Minibinder variants against ribosomal RNA large subunit methyltransferase H

The target is ribosomal RNA large subunit methyltransferase H from the Terrabacteria group.

Target sequence: MKIIAVGKLREPFWKAAQEEYAKRLQSFTTRLEIIEVSDEATPDDASPAQENIGRERESERILTKITPRDYVVALDGPRGKSLTSPAFAAHLETLLASSAATGFVFVIGGSLGLHENVIGRADLLLSFGMFTYPHQMMRVILLEQLFRAGKISTGQAYHK

Starting binder sequence: GSFDWEEGIERLLAELDPDDPLGRVFRLAAELLRRSEDMTDEEKQAEFRRIFASYRAWKRANQ

The predicted pose of the binder on its target:
């Protein structure tokens, strides 16, 4: 399992939360890899065209970490499907049981979001409904949701 | 806010919805901040303010 995210965690509290959830996930996954790709500097007054160039460059870096046989889940608030924690857990179980995919890859854009190149490659678009939060938070929420899905699948009472 | 970080954390934890994934993430972030041993009180106050600003932005987005 891979998580590919644009940018670095700059806040100590996000770094600490990421490390804690990654540690907790060790009981549900044989391997978790978190890959950071460089973000693009974006001036506050960037035009839509300038933003799209930066978004494209970030997304090309994401694509270099994905193989053709990977099952790709892209986190995309505007276009992604919103799932409850039990529905997400059930969906992952179904994919693992029936998929010919050799790995799962979760993709998280930066503040610019994801370019059409990544959206078009994705096998699933997922939304957690976080449109105004720093993109750093998306990574931590994904990890929490994966941990919760693992607990639901093993019958642990993590989800209410 | 005008709260010190310790009181601010307690108030934030009281407001968080344990059934919301974002609420659980904020709870963890706040709890790890409280337990941090490598930060001064001033650094913890600044970091709590960032956590709280993020929480407020999230809460407005979910109205």
């Amino acid at each position: 399992m891979k998580i590919i995210a644009v940018g670095k965690l700059r806040e100590p509290f996000w770094k600490a939360a990421q490390e804690e959830y990654a540690k907790r996930l060790q009981s549900f996954t044989t391997r978790l890899e978190i890959i950071e790709v460089s973000d693009e500097a974006t001036p506050d007054d960037a035009s839509p065209a300038q933003e799209n160039i930066g978004r494209e460059r970030e997304s090309e870096r994401i694509l270099t970490k994905i193989t053709p046989r990977d099952y790709v889940v892209a986190l995309d608030g505007p276009r992604g499907k919103s799932l409850t924690s039990p529905a997400f857990a059930a969906h992952l179980e179904t994919l693992l049981a029936s998929s010919a995919a050799t790995g799962f890859v979760f993709v998280i854009g930066g503040s610019l979001g994801l370019h059409e190149n990544v959206i078009g490659r994705a096998d699933l678009l997922l939304s957690f409904g976080m449109f105004t939060y720093p993109h750093q938070m998306m990574r931590v929420i994904l990890l929490e949701q994966l941990f919760r899905a693992g607990k639901i699948s093993t019958g642990q009472a993590y989800h209410k | 806010g005008s709260f010190d970080w310790e009181e601010g954390i307690e108030r934030l934890l009281a407001e968080l919805d344990p059934d919301d994934p974002l609420g659980r993430v904020f709870r963890l972030a706040a709890e790890l901040l409280r337990r941090s041993e490598d930060m001064t009180d001033e650094e913890k106050q600044a970091e709590f303010r960032r956590i709280f600003a993020s929480y407020r932005a999230w809460k407005r987005a979910n109205q």

All structures and binding effects described here come from computation rather than experiment.

1. Asp20Thr makes predicted binding much stronger and becomes the baseline. Binder position 20 lies in the loop just before helix 2, where neither side chain keeps a steady contact with the target. The new packing appears elsewhere: binder Pro21 meets target Ile141, binder Val25 meets target Tyr21, and binder Trp58 meets target Phe131. Replacing a charged loop residue with a neutral, branched one may therefore act indirectly, by changing how the helices sit.

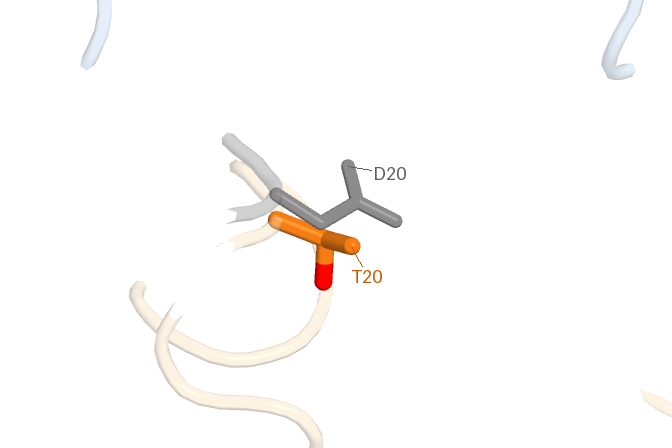
Asp20Thr is shown with the old side chain in gray and the new one in orange; target residues, blue in the close-ups, are too distant to appear here. Throughout, dashed lines are the polar contacts of just the one model drawn; only those that persist from model to model count as bonds in the text.

2. Trp58Phe + Asn62His is predicted to improve binding, and both mutations join the baseline. On binder helix 3, Phe58 gives up tryptophan's hydrogen bond to the backbone of target Thr132, but keeps its packing against target Phe131, Tyr133 and Met137 and adds Pro134. His62, like the asparagine before it, touches target Phe131 and hydrogen-bonds to the Thr132 backbone, while binder Leu22 loses its packing against target Tyr133. The smaller ring at 58 may fit this hydrophobic patch better, although this variant cannot separate the two mutations.

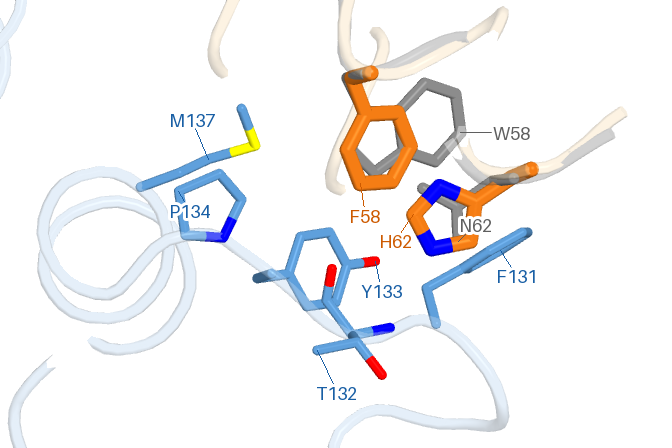
Trp58Phe + Asn62His is shown with target Phe131, Thr132, Tyr133, Pro134 and Met137.

3. Phe26Tyr + His62Asn leaves predicted affinity about the same, so the baseline stands. On binder helix 2, either ring at 26 lies against target Trp14 and Met137. Asn62 preserves histidine's contacts with target Phe131 and the Thr132 backbone, and binder Leu22 picks up target Met137. Both replacements appear to do the job of their predecessors.

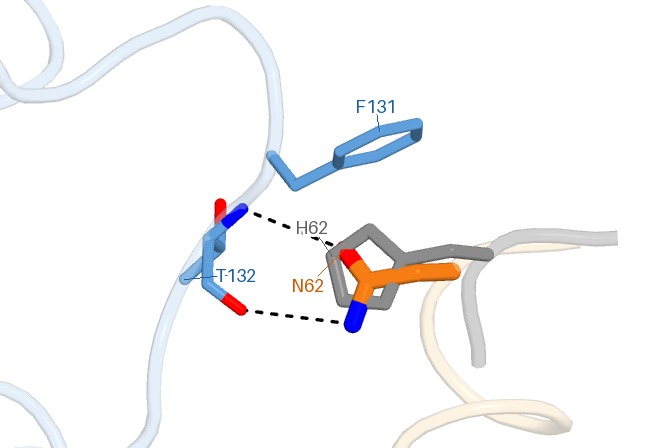
His62Asn is shown beside target Phe131 and Thr132.

4. Leu28Met + Ser54Val is computed to be roughly neutral and is not kept. Met28, on binder helix 2, covers the same target residues as leucine: Ala17, Glu20 and Tyr21. Val54, on helix 3, touches target Phe13 just as serine does. Neither the more flexible chain at 28 nor the more hydrophobic one at 54 finds a new partner.

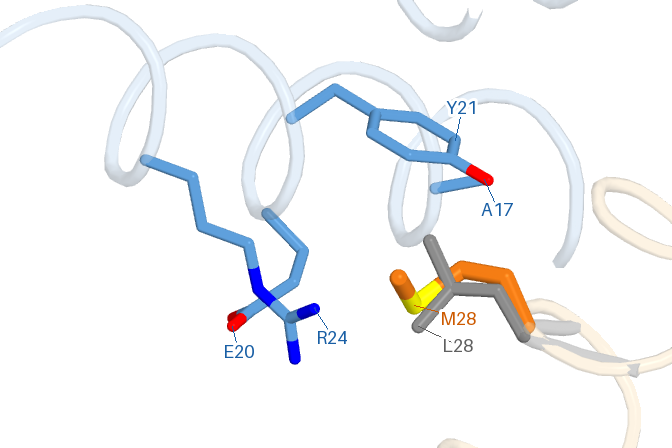
Leu28Met is shown with target Ala17, Glu20, Tyr21 and Arg24.

5. With Ala29Met + His62Asn, predicted binding hardly changes, and the baseline stays. On binder helix 2, Ala29 touches only target Phe13, whereas methionine also reaches Trp14 and Ala17. However, binder Val25 and Phe26 both lose target Trp14, so the longer side chain may simply take over its neighbors' packing. Position 62 keeps its contacts.

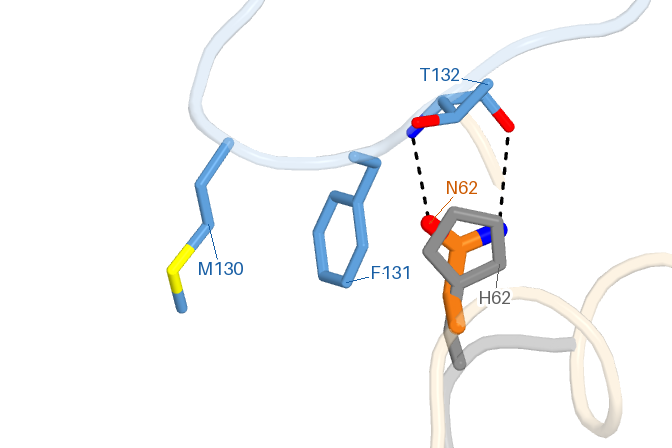
His62Asn is shown near target Met130, Phe131 and Thr132.

6. Val25Lys + Ala29Val is computed to be strongly unfavorable and is dropped. The variant cannot be placed reliably on the target, so only the old contacts offer clues. Binder Val25 nestles among target Trp14, Tyr21, Val140, Ile141 and Glu144, a mostly hydrophobic site where burying a charged lysine would probably be costly. Valine at 29 might also crowd target Phe13.

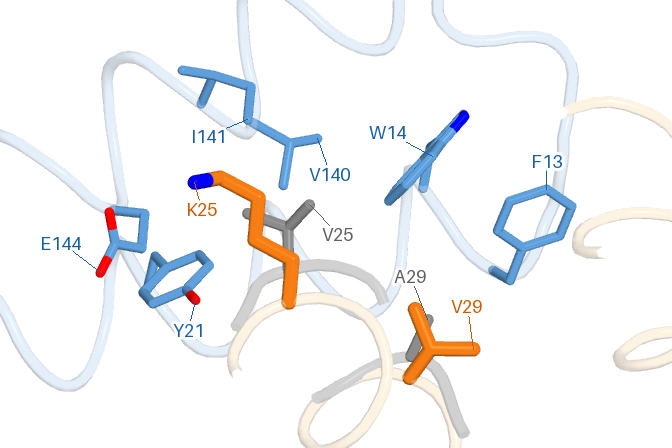
Val25Lys + Ala29Val is laid onto the baseline's pose, with target Phe13, Trp14, Tyr21, Val140, Ile141 and Glu144.

7. Thr20Asp restores the starting loop residue, and predicted affinity falls sharply, so threonine stays. Position 20 again has no lasting target contact. Binder Pro21 loses target Ile141 and binder Phe58 loses target Phe131, although binder Leu22 gains target Met137. These losses mirror gains in variant 1, supporting the idea that the loop influences how the binder seats itself.

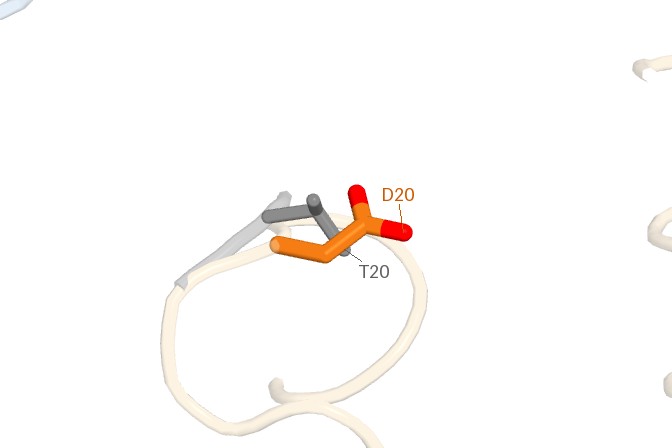
Thr20Asp is shown with no target residue near enough to draw.

8. Arg24Gly + Glu47Asp + His62Tyr is predicted to impair binding severely and is discarded. No trustworthy bound structure emerges. In the baseline, binder Arg24 on helix 2 forms a salt bridge with target Glu144 and packs against the like-charged Arg148. Binder Glu47 on helix 3 rests on target Pro12 and Phe13 and hydrogen-bonds to the Phe13 backbone. Glycine cannot form the bridge and may loosen the helix, aspartate may fall short of the backbone, and tyrosine may disturb the bond to target Thr132. Their separate effects are unknown.

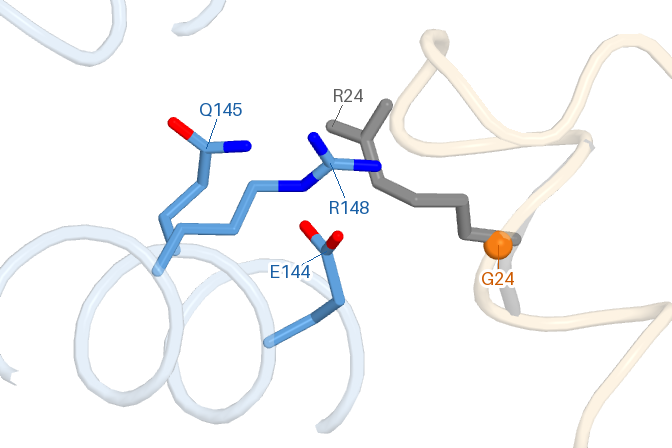
Binder Arg24Gly is shown with target Glu144, Gln145 and Arg148.

9. For Pro21Ala + Glu47Tyr, predicted binding is much weaker, and neither mutation is kept. Ala21, at the start of binder helix 2, still touches target Ile141. Tyr47 retains target Pro12 but loses both the packing and the backbone hydrogen bond with Phe13. A new salt bridge from binder Arg50 to target Glu11 does not compensate. The lost contacts at 47 are a plausible cause, though losing proline's rigidity may matter too.

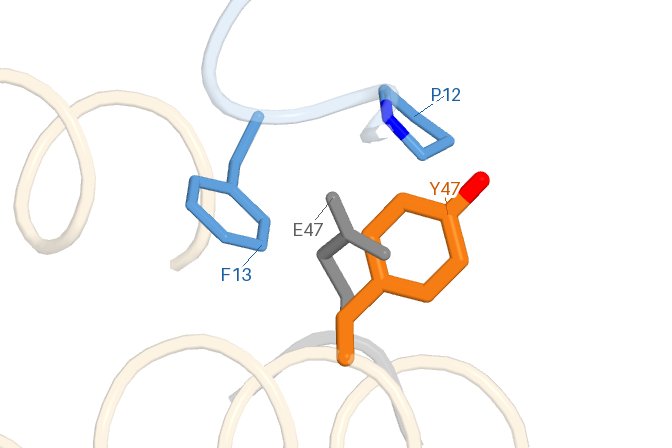
Glu47Tyr is shown beside target Pro12 and Phe13.

10. Phe26Tyr alone has little effect on predicted affinity, leaving the baseline in place. The ring still lies against target Trp14 and Met137, and the added hydroxyl makes no hydrogen bond to the target. Together with variant 3, this suggests that His62Asn is also neutral, which points to Trp58Phe as the likelier source of the gain in variant 2.

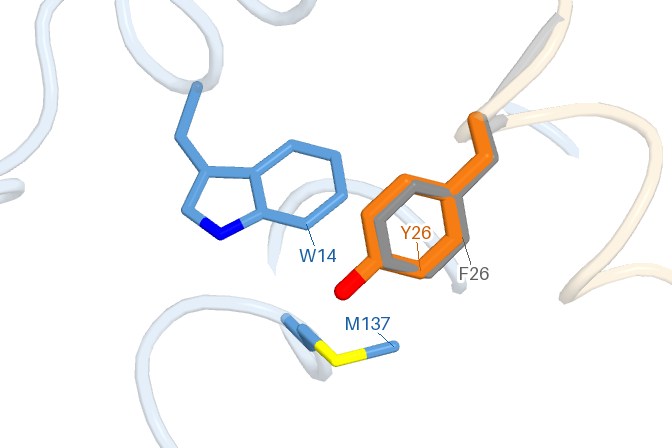
Phe26Tyr is shown with target Trp14 and Met137.

11. Pro21Ile + Arg50Glu + Ser54Gln is computed to be unfavorable and is set aside. Ile21 keeps target Ile141 and adds Gln145, while Gln54 keeps target Phe13 and adds a hydrogen bond to Trp14. Glu50, on binder helix 3, still touches target Phe13 but brings a negative charge up against Glu11. Binder Glu47 also loses its packing on target Phe13, and binder Phe58 loses target Met137. Repulsion and lost packing may together outweigh the additions.

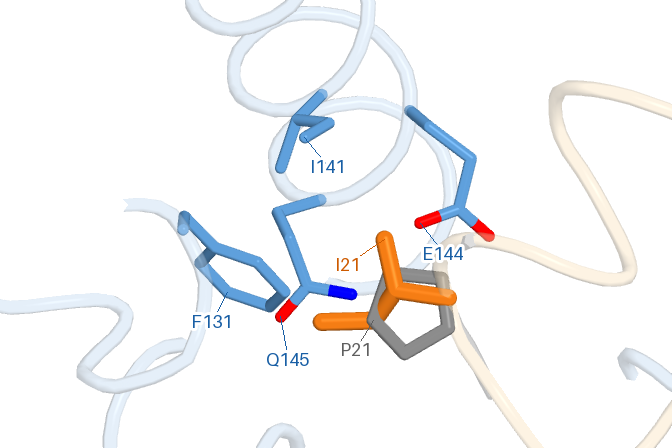
Pro21Ile is shown with target Phe131, Ile141, Glu144 and Gln145.

12. With Thr20Asp + His62Asn, predicted affinity falls steeply, and the baseline holds. Asn62 keeps target Phe131 and the Thr132 backbone bond, and now packs against Thr132 too. Binder Leu22 gains target Met137, while Asp20 has no stable target partner. These contacts do not explain the drop, but variant 7 shows that Thr20Asp alone can account for it.

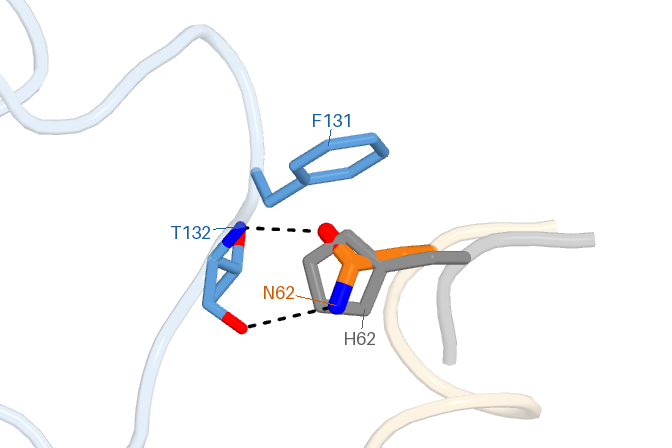
His62Asn is shown next to target Phe131 and Thr132.

13. Leu32Tyr is predicted to impair binding greatly and is not carried forward. On binder helix 2, leucine lies against target Ala16 and Glu20, whereas tyrosine keeps Ala16 and trades Glu20 for Phe13. Binder Arg50 and Ser54 both lose target Phe13, and binder Phe26 loses target Trp14. The bulky ring seems to intrude on an already occupied region and unsettle the surrounding packing.

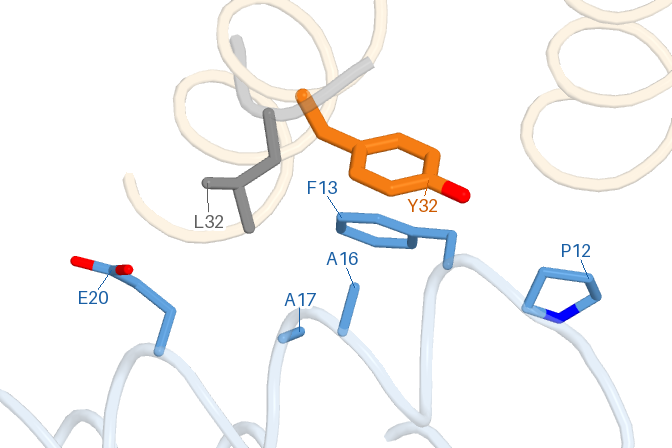
Leu32Tyr is shown with target Pro12, Phe13, Ala16, Ala17 and Glu20.

14. Arg24Val + Phe26Tyr + Glu47Leu makes predicted binding far weaker and is rejected. Its position on the target is uncertain, but valine cannot supply the salt bridge to target Glu144, nor can a leucine side chain hydrogen-bond to the target's Phe13 backbone. Since Phe26Tyr alone is neutral, suspicion falls on the mutations at binder positions 24 and 47, singly or together.

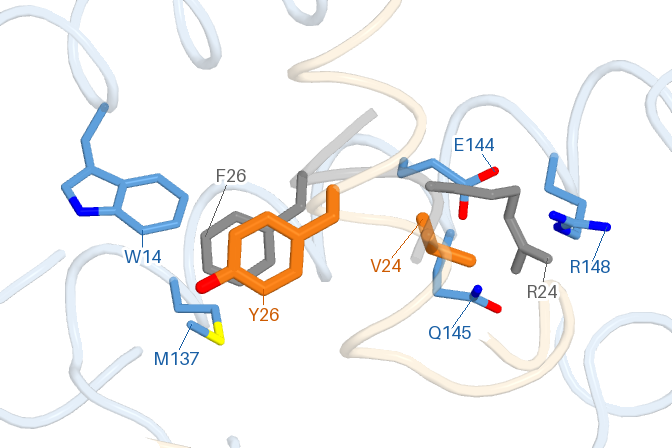
Binder Arg24Val + Phe26Tyr is shown with target Trp14, Met137, Glu144, Gln145 and Arg148.

15. Pro21Trp + Ile51Tyr + Ser54Phe is computed to be highly unfavorable, so the baseline is unchanged. There is no dependable model of this complex. In the baseline, binder Pro21 touches target Ile141, and binder Ile51 and Ser54 on helix 3 both touch target Phe13. Three large aromatic side chains probably overfill these spaces, though none can be singled out.

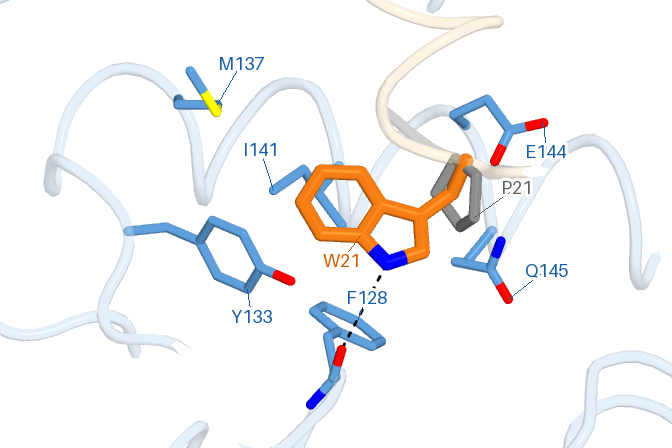
Pro21Trp is shown with target Phe128, Tyr133, Met137, Ile141, Glu144 and Gln145.

16. With Leu22Ala + Phe26Tyr + His62Asn, predicted affinity rises, and all three mutations enter the baseline. Tyr26 keeps target Trp14 and Met137, and Asn62 keeps histidine's contacts while adding packing on target Thr132. That pair is neutral in variant 3, so the gain appears to come from Leu22Ala, at least in this combination. On binder helix 2, both leucine and alanine only graze target Tyr133, Met137 and Ile141, so the contacts leave the benefit unexplained.

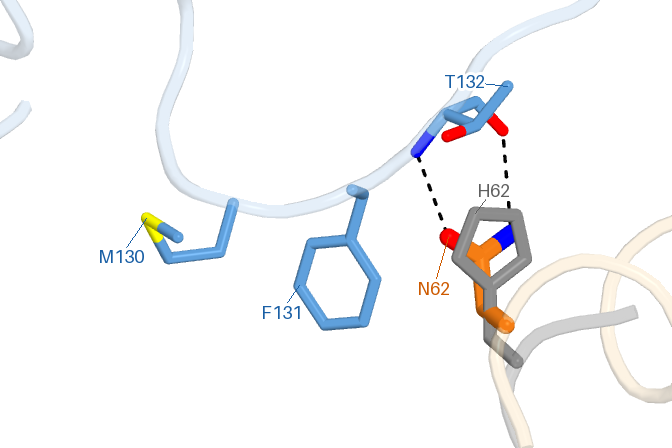
His62Asn is shown with target Met130, Phe131 and Thr132.

Variant 16 is the best design overall, with much stronger predicted binding than the start. It carries Asp20Thr + Leu22Ala + Phe26Tyr + Trp58Phe, and position 62 is back to its original asparagine.

Final binder sequence: GSFDWEEGIERLLAELDPDTPAGRVYRLAAELLRRSEDMTDEEKQAEFRRIFASYRAFKRANQ

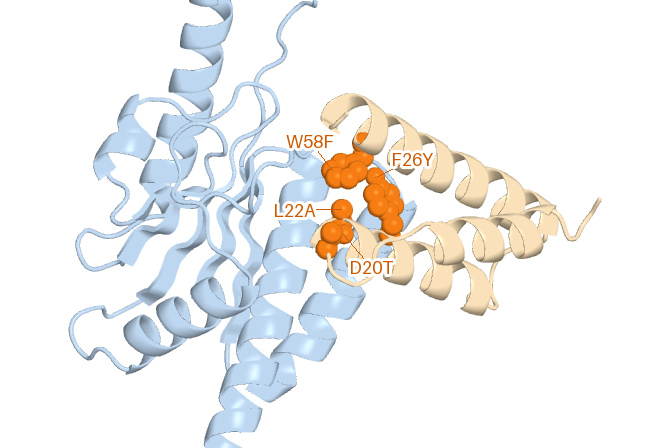
The final complex is shown with the target in pale blue, the binder in pale orange, and side chains that differ from the start as orange spheres.

The predictions favor a binder whose helix 2 lays closely fitting hydrophobic side chains against the target's helices. That means valine at 25 among target Trp14, Tyr21, Val140 and Ile141, phenylalanine or tyrosine at 26, leucine or methionine at 28, and leucine at 32. Binder Ala29, Arg50, Ile51 and Ser54 gather around target Phe13, while binder Phe58 covers target Phe131, Tyr133 and Met137.

The favored designs also keep the salt bridge from binder Arg24 to target Glu144, along with hydrogen bonds to the target backbone from Glu47 and from asparagine or histidine at 62. Threonine at binder position 20 and alanine at 22 are preferred despite little or no direct contact. The predictions argue most clearly against aspartate at 20 and tyrosine at 32. Less directly, from combined mutations, they discourage lysine at 25, a negative charge at 50, loss of the polar contacts at 24 and 47, and large rings at 21, 51 and 54 together.